Side-chain recognition between a minibinder and an SCP domain

A protein surface that mixes nonpolar rings with charges and exposed backbone poses a difficult problem. A partner gains by covering the nonpolar parts, but pays for any polar group that it strips of water and leaves unpaired. The site studied here, on an SCP domain-containing protein from the willistoni subgroup, was such a surface, with prolines and aromatic residues lying among aspartates, glutamines and histidines.

Variants of a 92-residue minibinder were compared in turn with the parent, meaning the best design up to that point. All structures and binding outcomes were predictions from modeled interfaces, not measurements.

Target sequence: MIPGVFASVEEDILNEHNRLRRLHRSPDLQLVPYVPDQVHSAANNITEEDKEPPYVRDFPLSVCKTLGDPVKCVQQWYDGVKDYDFDNPGFSDETKYFTALIWKASNHVAVLTKTNQISKNKYVFAFYHPLGNIDGKFKENVPRLNG

Starting binder sequence: GRDFDKYSREDELRADRIVGEVYRAMARRLARMIEEGASDEELEEYLFRAVKEEARRQGIDLKVPDEMIALMVADELSILILRVKRAMARRQ

Backbone model:
């Protein structure tokens, strides 16, 4: 055991992002402690309504609802790698969280964790900047697995 | 020189809150600027200056580096720019 090493949930979520990004040769993200006002509002509304919203391309916020370990949300977002066609890159609902996670041009992430106080559902949010999932940019930003 | 004075997490959150307040007050103006063809750099400078002016008006020392304010501003604008440009494309 390394003394004094107790990462926050946000740091654990960052570390799992960067582990997965390295598999694809994407540079590490940096965790930032602030979020845009629009992200704050969306996260609050989603948590209070206790429903994952449908994806809206005009608001690229990664969302995961869980009763378990929040770090597993990152693995859930990554699961889209199974459905992603690296030979025909592009956007799809099945792979949107995977491509946002790996997006090479993104260099920082804001992470929020929130709990609905009635249901006890936990919500994990990730906002990346520069924004990912830009039409026409998937090939250069979603590299294949480093093999 | 460089500012080696430290700023706290509270300073960061305060700066972010002011950025959000100014953004909300100016969102319609910013959207119109995008529709009129303002560059990302023009939007960033405009909102950045408004944030600094509002902090001064409130008597608040932001303490965080200007670079951090610029990043907060850019993050907020990136969402608005995406939404406005997609709305414009749909009207074509």
């Amino acid at each position: 055991m390394i003394p004094g090493v107790f990462a926050s949930v946000e740091e654990d979520i960052l570390n799992e992002h960067n582990r997965l990004r390295r598999l694809h040769r994407s540079p590490d993200l940096q965790l930032v402690p602030y979020v845009p006002d629009q992200v704050h509002s969306a996260a609050n509304n989603i948590t209070e309504e206790d429903k994952e919203p449908p994806y809206v391309r005009d608001f690229p916020l990664s969302v995961c609802k869980t009763l378990g370990d929040p770090v597993k949300c990152v693995q859930q977002w990554y699961d889209g790698v199974k459905d992603y066609d690296f030979d025909n890159p592009g956007f799809s609902d099945e792979t949107k969280y995977f491509t946002a996670l790996i997006w090479k041009a993104s260099n920082h992430v804001a992470v929020l964790t929130k709990t609905n106080q009635i249901s006890k559902n936990k919500y994990v949010f990730a906002f990346y900047h520069p924004l990912g999932n830009i039409d026409g940019k998937f090939k250069e930003n979603v590299p294949r697995l480093n093999g | 020189g460089r500012d080696f004075d430290k700023y706290s997490r509270e300073d960061e959150l305060r700066a972010d809150r002011i950025v959000g307040e100014v953004y909300r007050a100016m969102a319609r103006r910013l959207a119109r600027m995008i529709e009129e063809g303002a560059s990302d750099e023009e939007l960033e400078e405009y909102l950045f200056r408004a944030v600094k002016e509002e902090a001064r008006r409130q008597g608040i020392d932001l303490k965080v580096p200007d670079e951090m304010i610029a990043l907060m501003v850019a993050d907020e604008l990136s969402i608005l720019i995406l939404r406005v440009k997609r709305a414009m494309a749909r009207r074509q």

The starting binder met the target with its first and third helices. The first lay beside target Tyr34, Asp37 and Gln38. The third also reached these residues, along with target Pro36, the strand residues His108, Phe127 and His129, and the loops bearing Asp58 to Pro60 and Leu131.

The I79M change, in the third helix, was predicted to weaken binding. Binder Ile79 had nestled among target Pro36, Gln38, Phe59 and Phe127, whereas the mutant could not be placed reliably on the target. Flexible methionine may have fitted this recess less well, but there were no dependable contacts to confirm it.

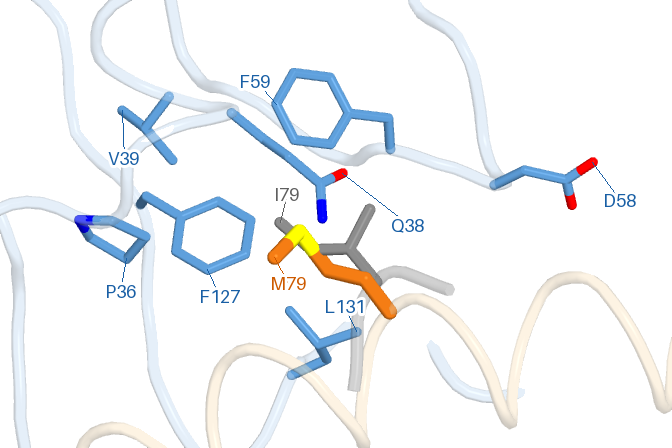
I79M is shown near target Pro36, Gln38, Phe59 and Phe127, with the old side chain gray, the new one orange and target residues blue. Dashes in these pictures mark polar contacts in a single prediction; the text goes by what most predictions agree on, which may be fewer bonds.

R24D, in the first helix, gave a poorer predicted binder. Binder Arg24 had formed a salt bridge with target Asp37, and the mutant had no well-defined bound arrangement. The likely cause was that a long, positive side chain had become a short, negative one facing a like charge.

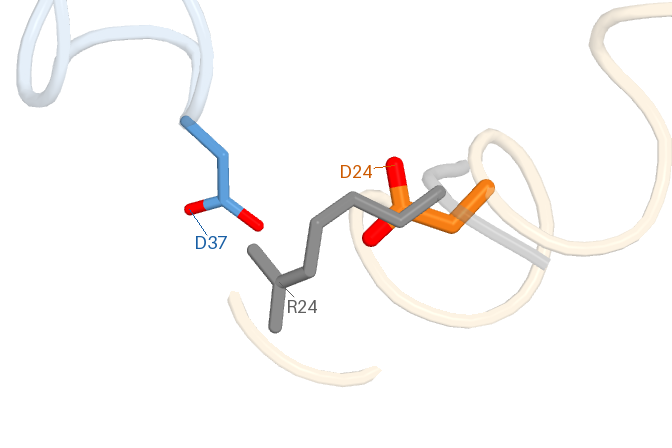
R24D is shown beside target Asp37.

With I79L, predicted affinity was about the same, and the parent was kept. Leucine retained the target neighbors of isoleucine and added Pro60, while the backbone of binder Glu76 lost its hydrogen bond to target Gln38. The recess apparently accepted either branched isomer.

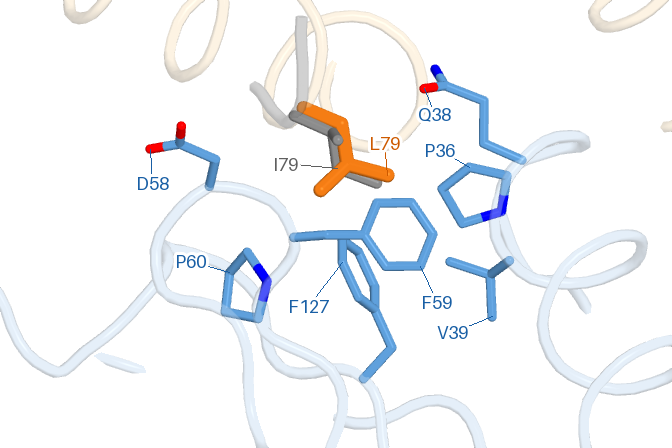
I79L is shown among target Pro36, Gln38, Phe59, Pro60 and Phe127.

G20S+E76R was expected to reduce affinity. Binder Gly20, in the first helix, had only grazed target Asp37, but Glu76, in the third, had hydrogen-bonded to the backbone of target Asp37 and Gln38 and to the Gln38 side chain. The mutant yielded no trustworthy complex. Exposed backbone NH groups at the start of a helix, where these target residues lay, generally suit a carboxylate better than arginine, although the two changes were not separated.

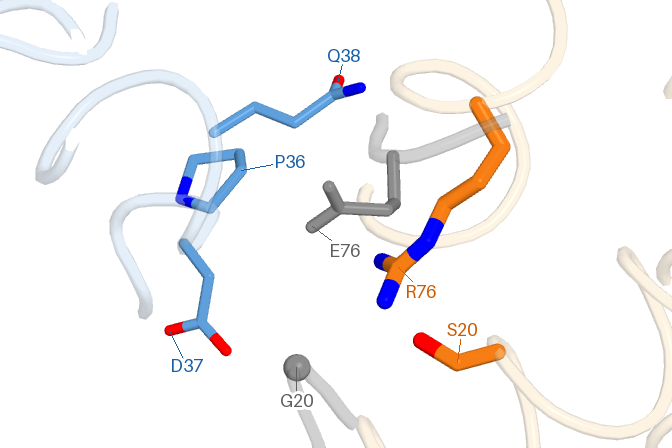
G20S+E76R is shown with target Pro36, Asp37 and Gln38.

D16N, in the first helix, was predicted to strengthen binding greatly. Binder Asp16 had rested against target Tyr34, and asparagine kept that contact while adding a hydrogen bond to the backbone of target Val35. An amide can donate a hydrogen bond where a carboxylate of similar size cannot, which plausibly explained the gain. Elsewhere, binder Arg9 and Ile79 reached target Pro33 and Pro60, respectively, and binder Asp75 lost its hydrogen bond to target His108. This mutant became the parent.

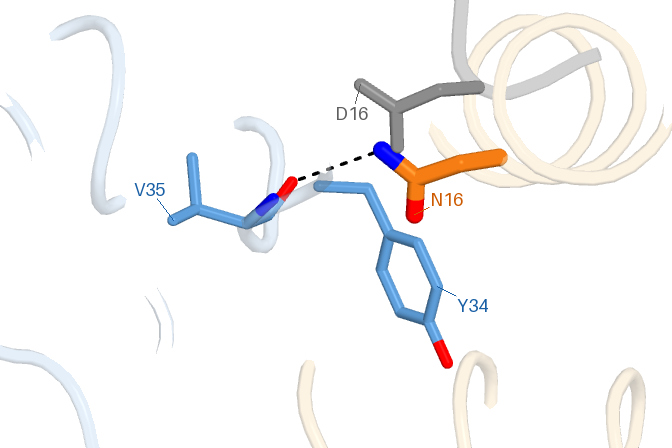
D16N is shown beside target Tyr34 and Val35.

For E76L, predicted affinity was much lower. The parent's glutamate had hydrogen-bonded to target Asp37 and Gln38, and with leucine the binder's placement became uncertain. A purely hydrocarbon side chain presumably left those polar groups without a partner.

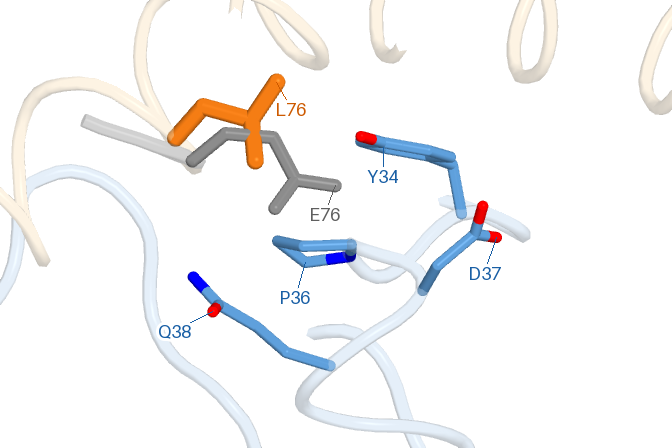
E76L is shown near target Tyr34, Pro36, Asp37 and Gln38.

The N16G mutant was a poorer predicted binder. Glycine kept neither the contact with target Tyr34 nor the hydrogen bond to Val35, and binder Leu13 also parted from Tyr34. This supported a role for the amide, though glycine may also have loosened the helix.

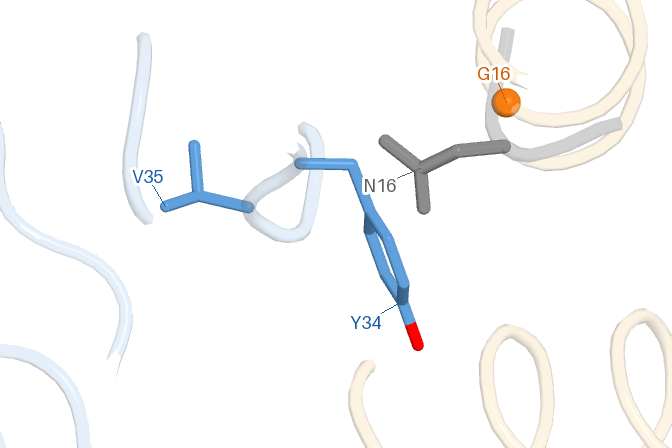
N16G is shown with target Tyr34 and Val35.

L82F, in the third helix, left predicted binding essentially unchanged and was not retained. Leucine had touched target Pro60 in this parent, and the larger ring also reached Asp58, Leu131 and Asn133. Binder Arg86 gained a salt bridge to target Asp135, but the first helix lost contacts with target Pro33 and Tyr34. Gains at one end of the interface may have offset losses at the other.

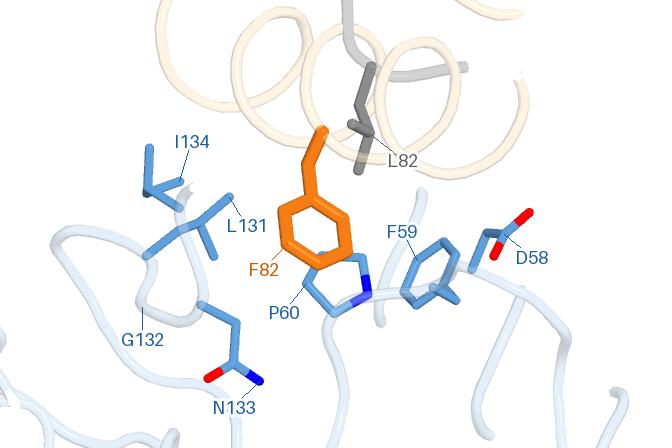
L82F is shown among target Asp58, Pro60, Leu131 and Asn133.

M72V, also in the third helix, was expected to reduce affinity sharply. Binder Met72 had lain against target Tyr34, and no reliable binding mode emerged with valine. Being shorter and branched near the backbone, valine may have fallen short of the ring and suited the helix less well.

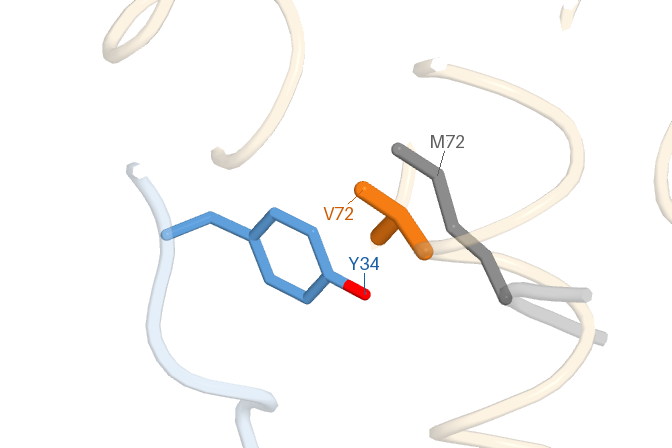
M72V is shown beside target Tyr34.

R83D produced a much poorer predicted binder. Arg83, on the binder's third helix, had leaned on target Phe59, whereas aspartate merely brushed target Gln38. Binder Leu13, Ile79 and Arg86 also lost packing against target Tyr34, Pro60 and Asp58, respectively. Shorter reach and a new negative charge near target Asp58 probably both contributed.

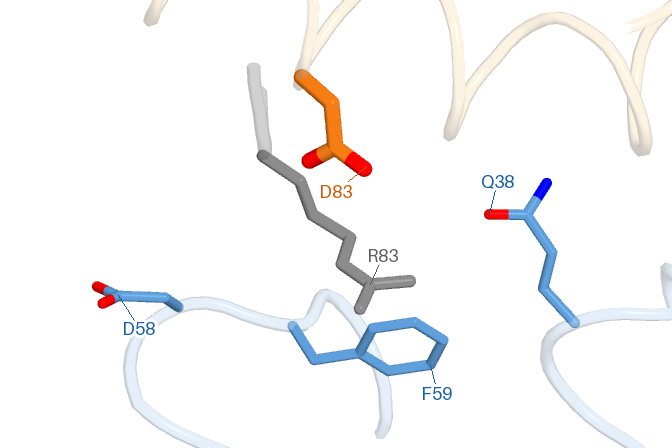
R83D is shown near target Gln38, Asp58 and Phe59.

N16Y+E76Y was predicted to weaken binding greatly. Binder Tyr16 spread across target Tyr34, Val35 and Pro36 but lacked the asparagine's hydrogen bond. Binder Tyr76 kept a bond to the backbone of target Asp37 while losing those to Gln38, and binder Leu13, Tyr23 and Arg24 lost packing. The bulky rings may have displaced the first helix, but this mutant alone could not apportion the loss.

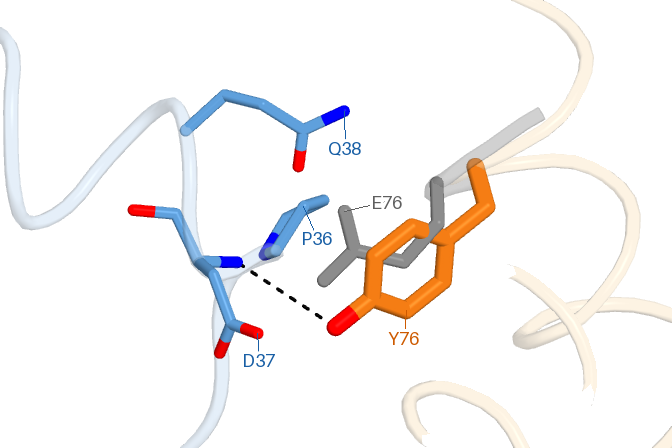
The E76Y change is shown with target Pro36, Asp37 and Gln38.

Predicted affinity for E76P was far lower than for the parent. The glutamate's hydrogen bonds to target Asp37 and Gln38 gave way to a complex too uncertain to interpret. Proline has no polar side chain and no backbone NH, so it probably both removed those bonds and disturbed the third helix.

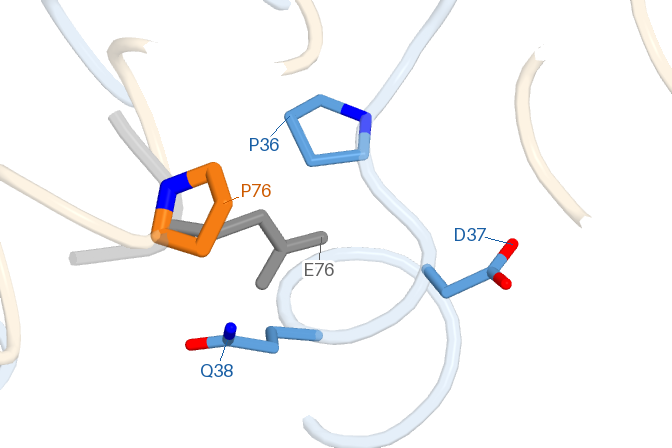
E76P is shown beside target Pro36, Asp37 and Gln38.

R2I+D75M was expected to enhance affinity. Binder Arg2, in the amino-terminal loop, had made no lasting contact, whereas Ile2 hydrogen-bonded through its backbone to target Gln30, and nearby binder Phe4 settled onto target Gln30, Val32 and Pro33. In the third helix, Met75 gave up the aspartate's hydrogen bond to target His129, stayed against Phe127 and His129, and extended to Val32 and Pro36. Covering this largely nonpolar patch without burying a charge may have helped, as may the engaged loop, but neither change was tested alone. Both were carried forward.

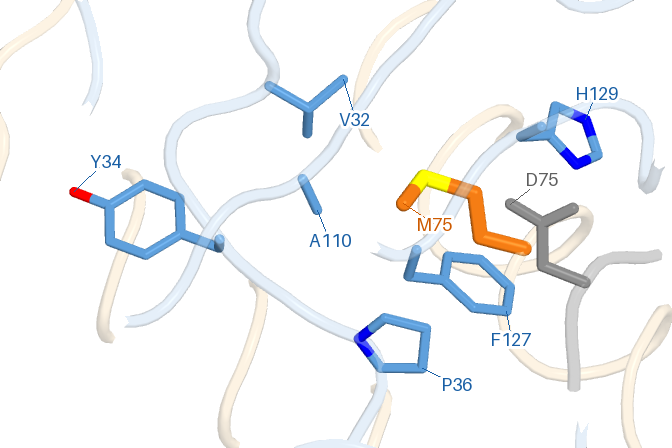
The D75M change is shown among target Val32, Pro36, Phe127 and His129.

L71Y, in the third helix, made a poorer predicted binder. Leucine had touched target His108, and tyrosine added a hydrogen bond to it and a contact with His129. However, binder Ile2 and Phe4 lost their hold on target Gln30, and binder Met75 left target Val32. The larger ring seemed to make its contacts at its neighbors' expense.

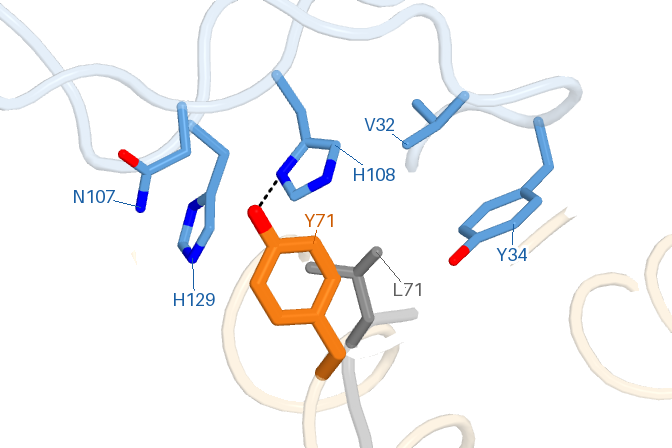
L71Y is shown near target Val32, His108 and His129.

F4Y had little effect on predicted affinity, so the parent stood. Like phenylalanine, tyrosine in the binder's loop lay against target Gln30 and Val32, but it traded contact with Pro33 for a hydrogen bond to His108. The exchange appeared to be roughly even.

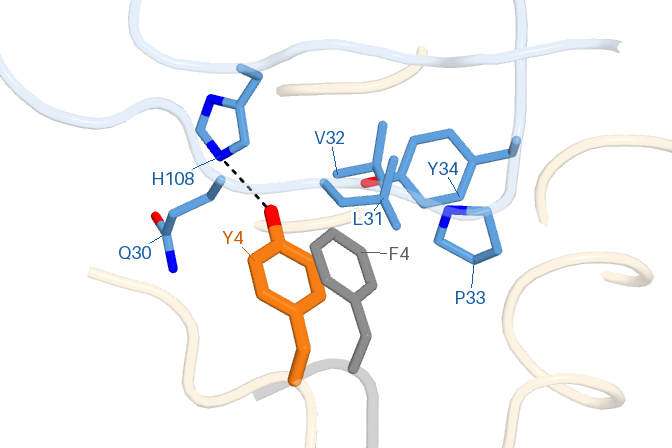
F4Y is shown with target Gln30, Val32, Pro33 and His108.

E12F+I79R was predicted to bind about as well as the parent and was not kept. In the first helix, Phe12 rested on target Pro33, which glutamate had scarcely reached. Binder Arg79 hydrogen-bonded to target Gln38 and stayed against Phe59, but gave up Pro36 and Phe127. Binder Arg9 gained a salt bridge to target Glu10, while binder Tyr23 lost its hydrogen bond to target Gln38. The two changes could have been individually neutral or could have canceled.

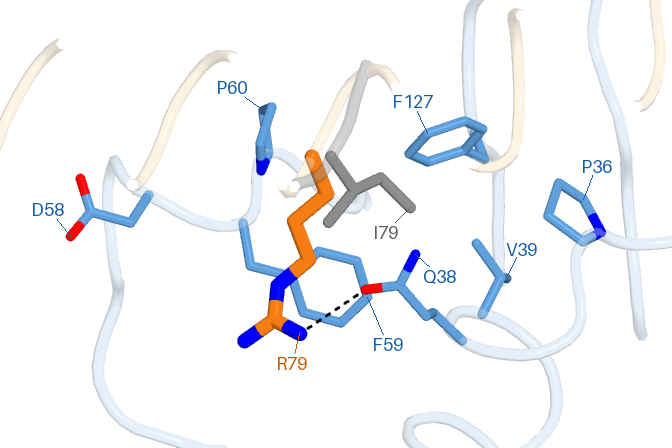
The I79R change is shown among target Pro36, Gln38, Phe59 and Phe127.

With E12I, predicted affinity was higher. Where binder Glu12 had only skimmed target Pro33, isoleucine fitted against both Pro33 and Tyr34. Binder Met75 also reached target Tyr34, although binder Ile79 lost touch with target Pro36. A nonpolar side chain presumably matched these adjacent rings better than a carboxylate did. This mutant became the parent.

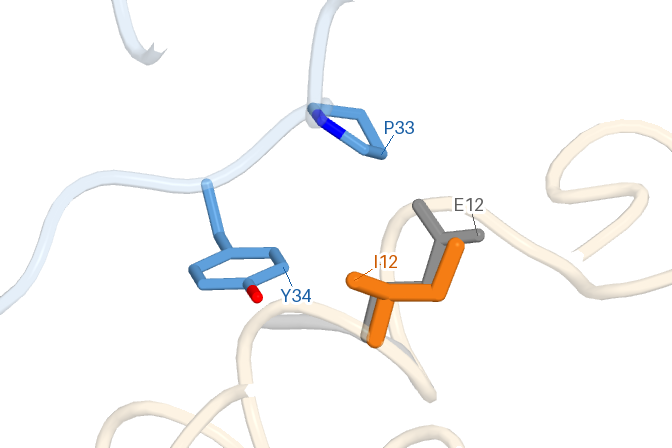
E12I is shown beside target Pro33 and Tyr34.

E76Y on its own left predicted affinity about level and was not adopted. Like glutamate, tyrosine contacted target Pro36 and hydrogen-bonded to the Asp37 backbone, but it exchanged the bonds to Gln38 for one to the Asp37 side chain. Its ability to pair with that backbone may have set it apart from the other replacements. The result suggested that N16Y, alone or in combination, had driven the earlier loss with N16Y+E76Y, although the parents differed.

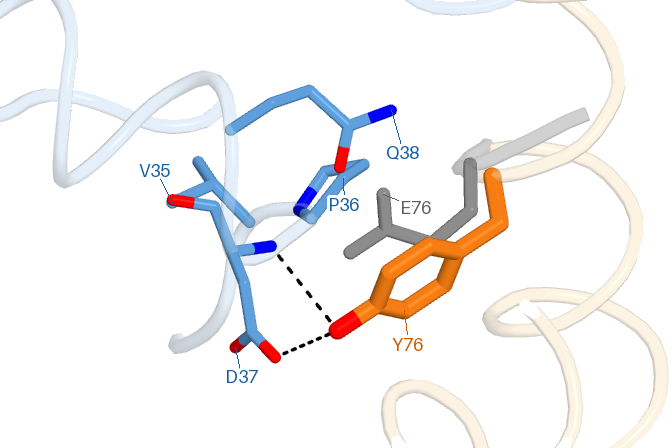
E76Y is shown near target Val35, Pro36, Asp37 and Gln38.

The best design overall carried R2I+E12I+D16N+D75M. It was a far better predicted binder than the starting design, and its interface was modeled with confidence.

Final binder sequence: GIDFDKYSREDILRANRIVGEVYRAMARRLARMIEEGASDEELEEYLFRAVKEEARRQGIDLKVPDEMIALMVAMELSILILRVKRAMARRQ

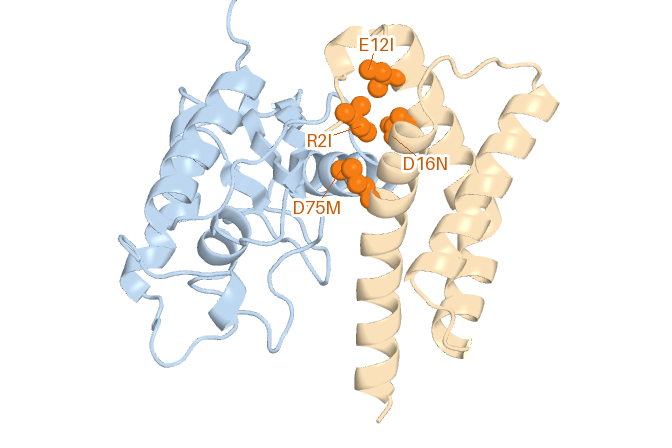
The final complex is shown with the target pale blue, the binder pale orange and the side chains that differ from the start as orange spheres.

Taken together, the predictions favored nonpolar cover over the target loop from Val32 to Pro36 and the neighboring strands. Binder Phe4, Ile12, Leu13, Leu71, Met72 and Met75 supplied it, although the benefit of Met75 was seen only together with Ile2. Near target Phe59 and Pro60, isoleucine or leucine served at binder position 79, and leucine or phenylalanine at 82.

They also favored specific partners for the target's polar groups: a small amide at binder position 16 for the Val35 backbone, and glutamate or tyrosine at 76 for the Asp37 backbone. Arginine was preferred to aspartate at binder positions 24 and 83, near target Asp37 and Asp58.

The changes to avoid, by these predictions, were acids facing those aspartates, leucine or proline at 76, valine at 72, methionine at 79, tyrosine at 71 and glycine at 16. Arginine at 76 and tyrosine at 16 were also suspect, though seen only in double mutants. Larger aromatic side chains that added contacts locally while others were lost brought no predicted gain.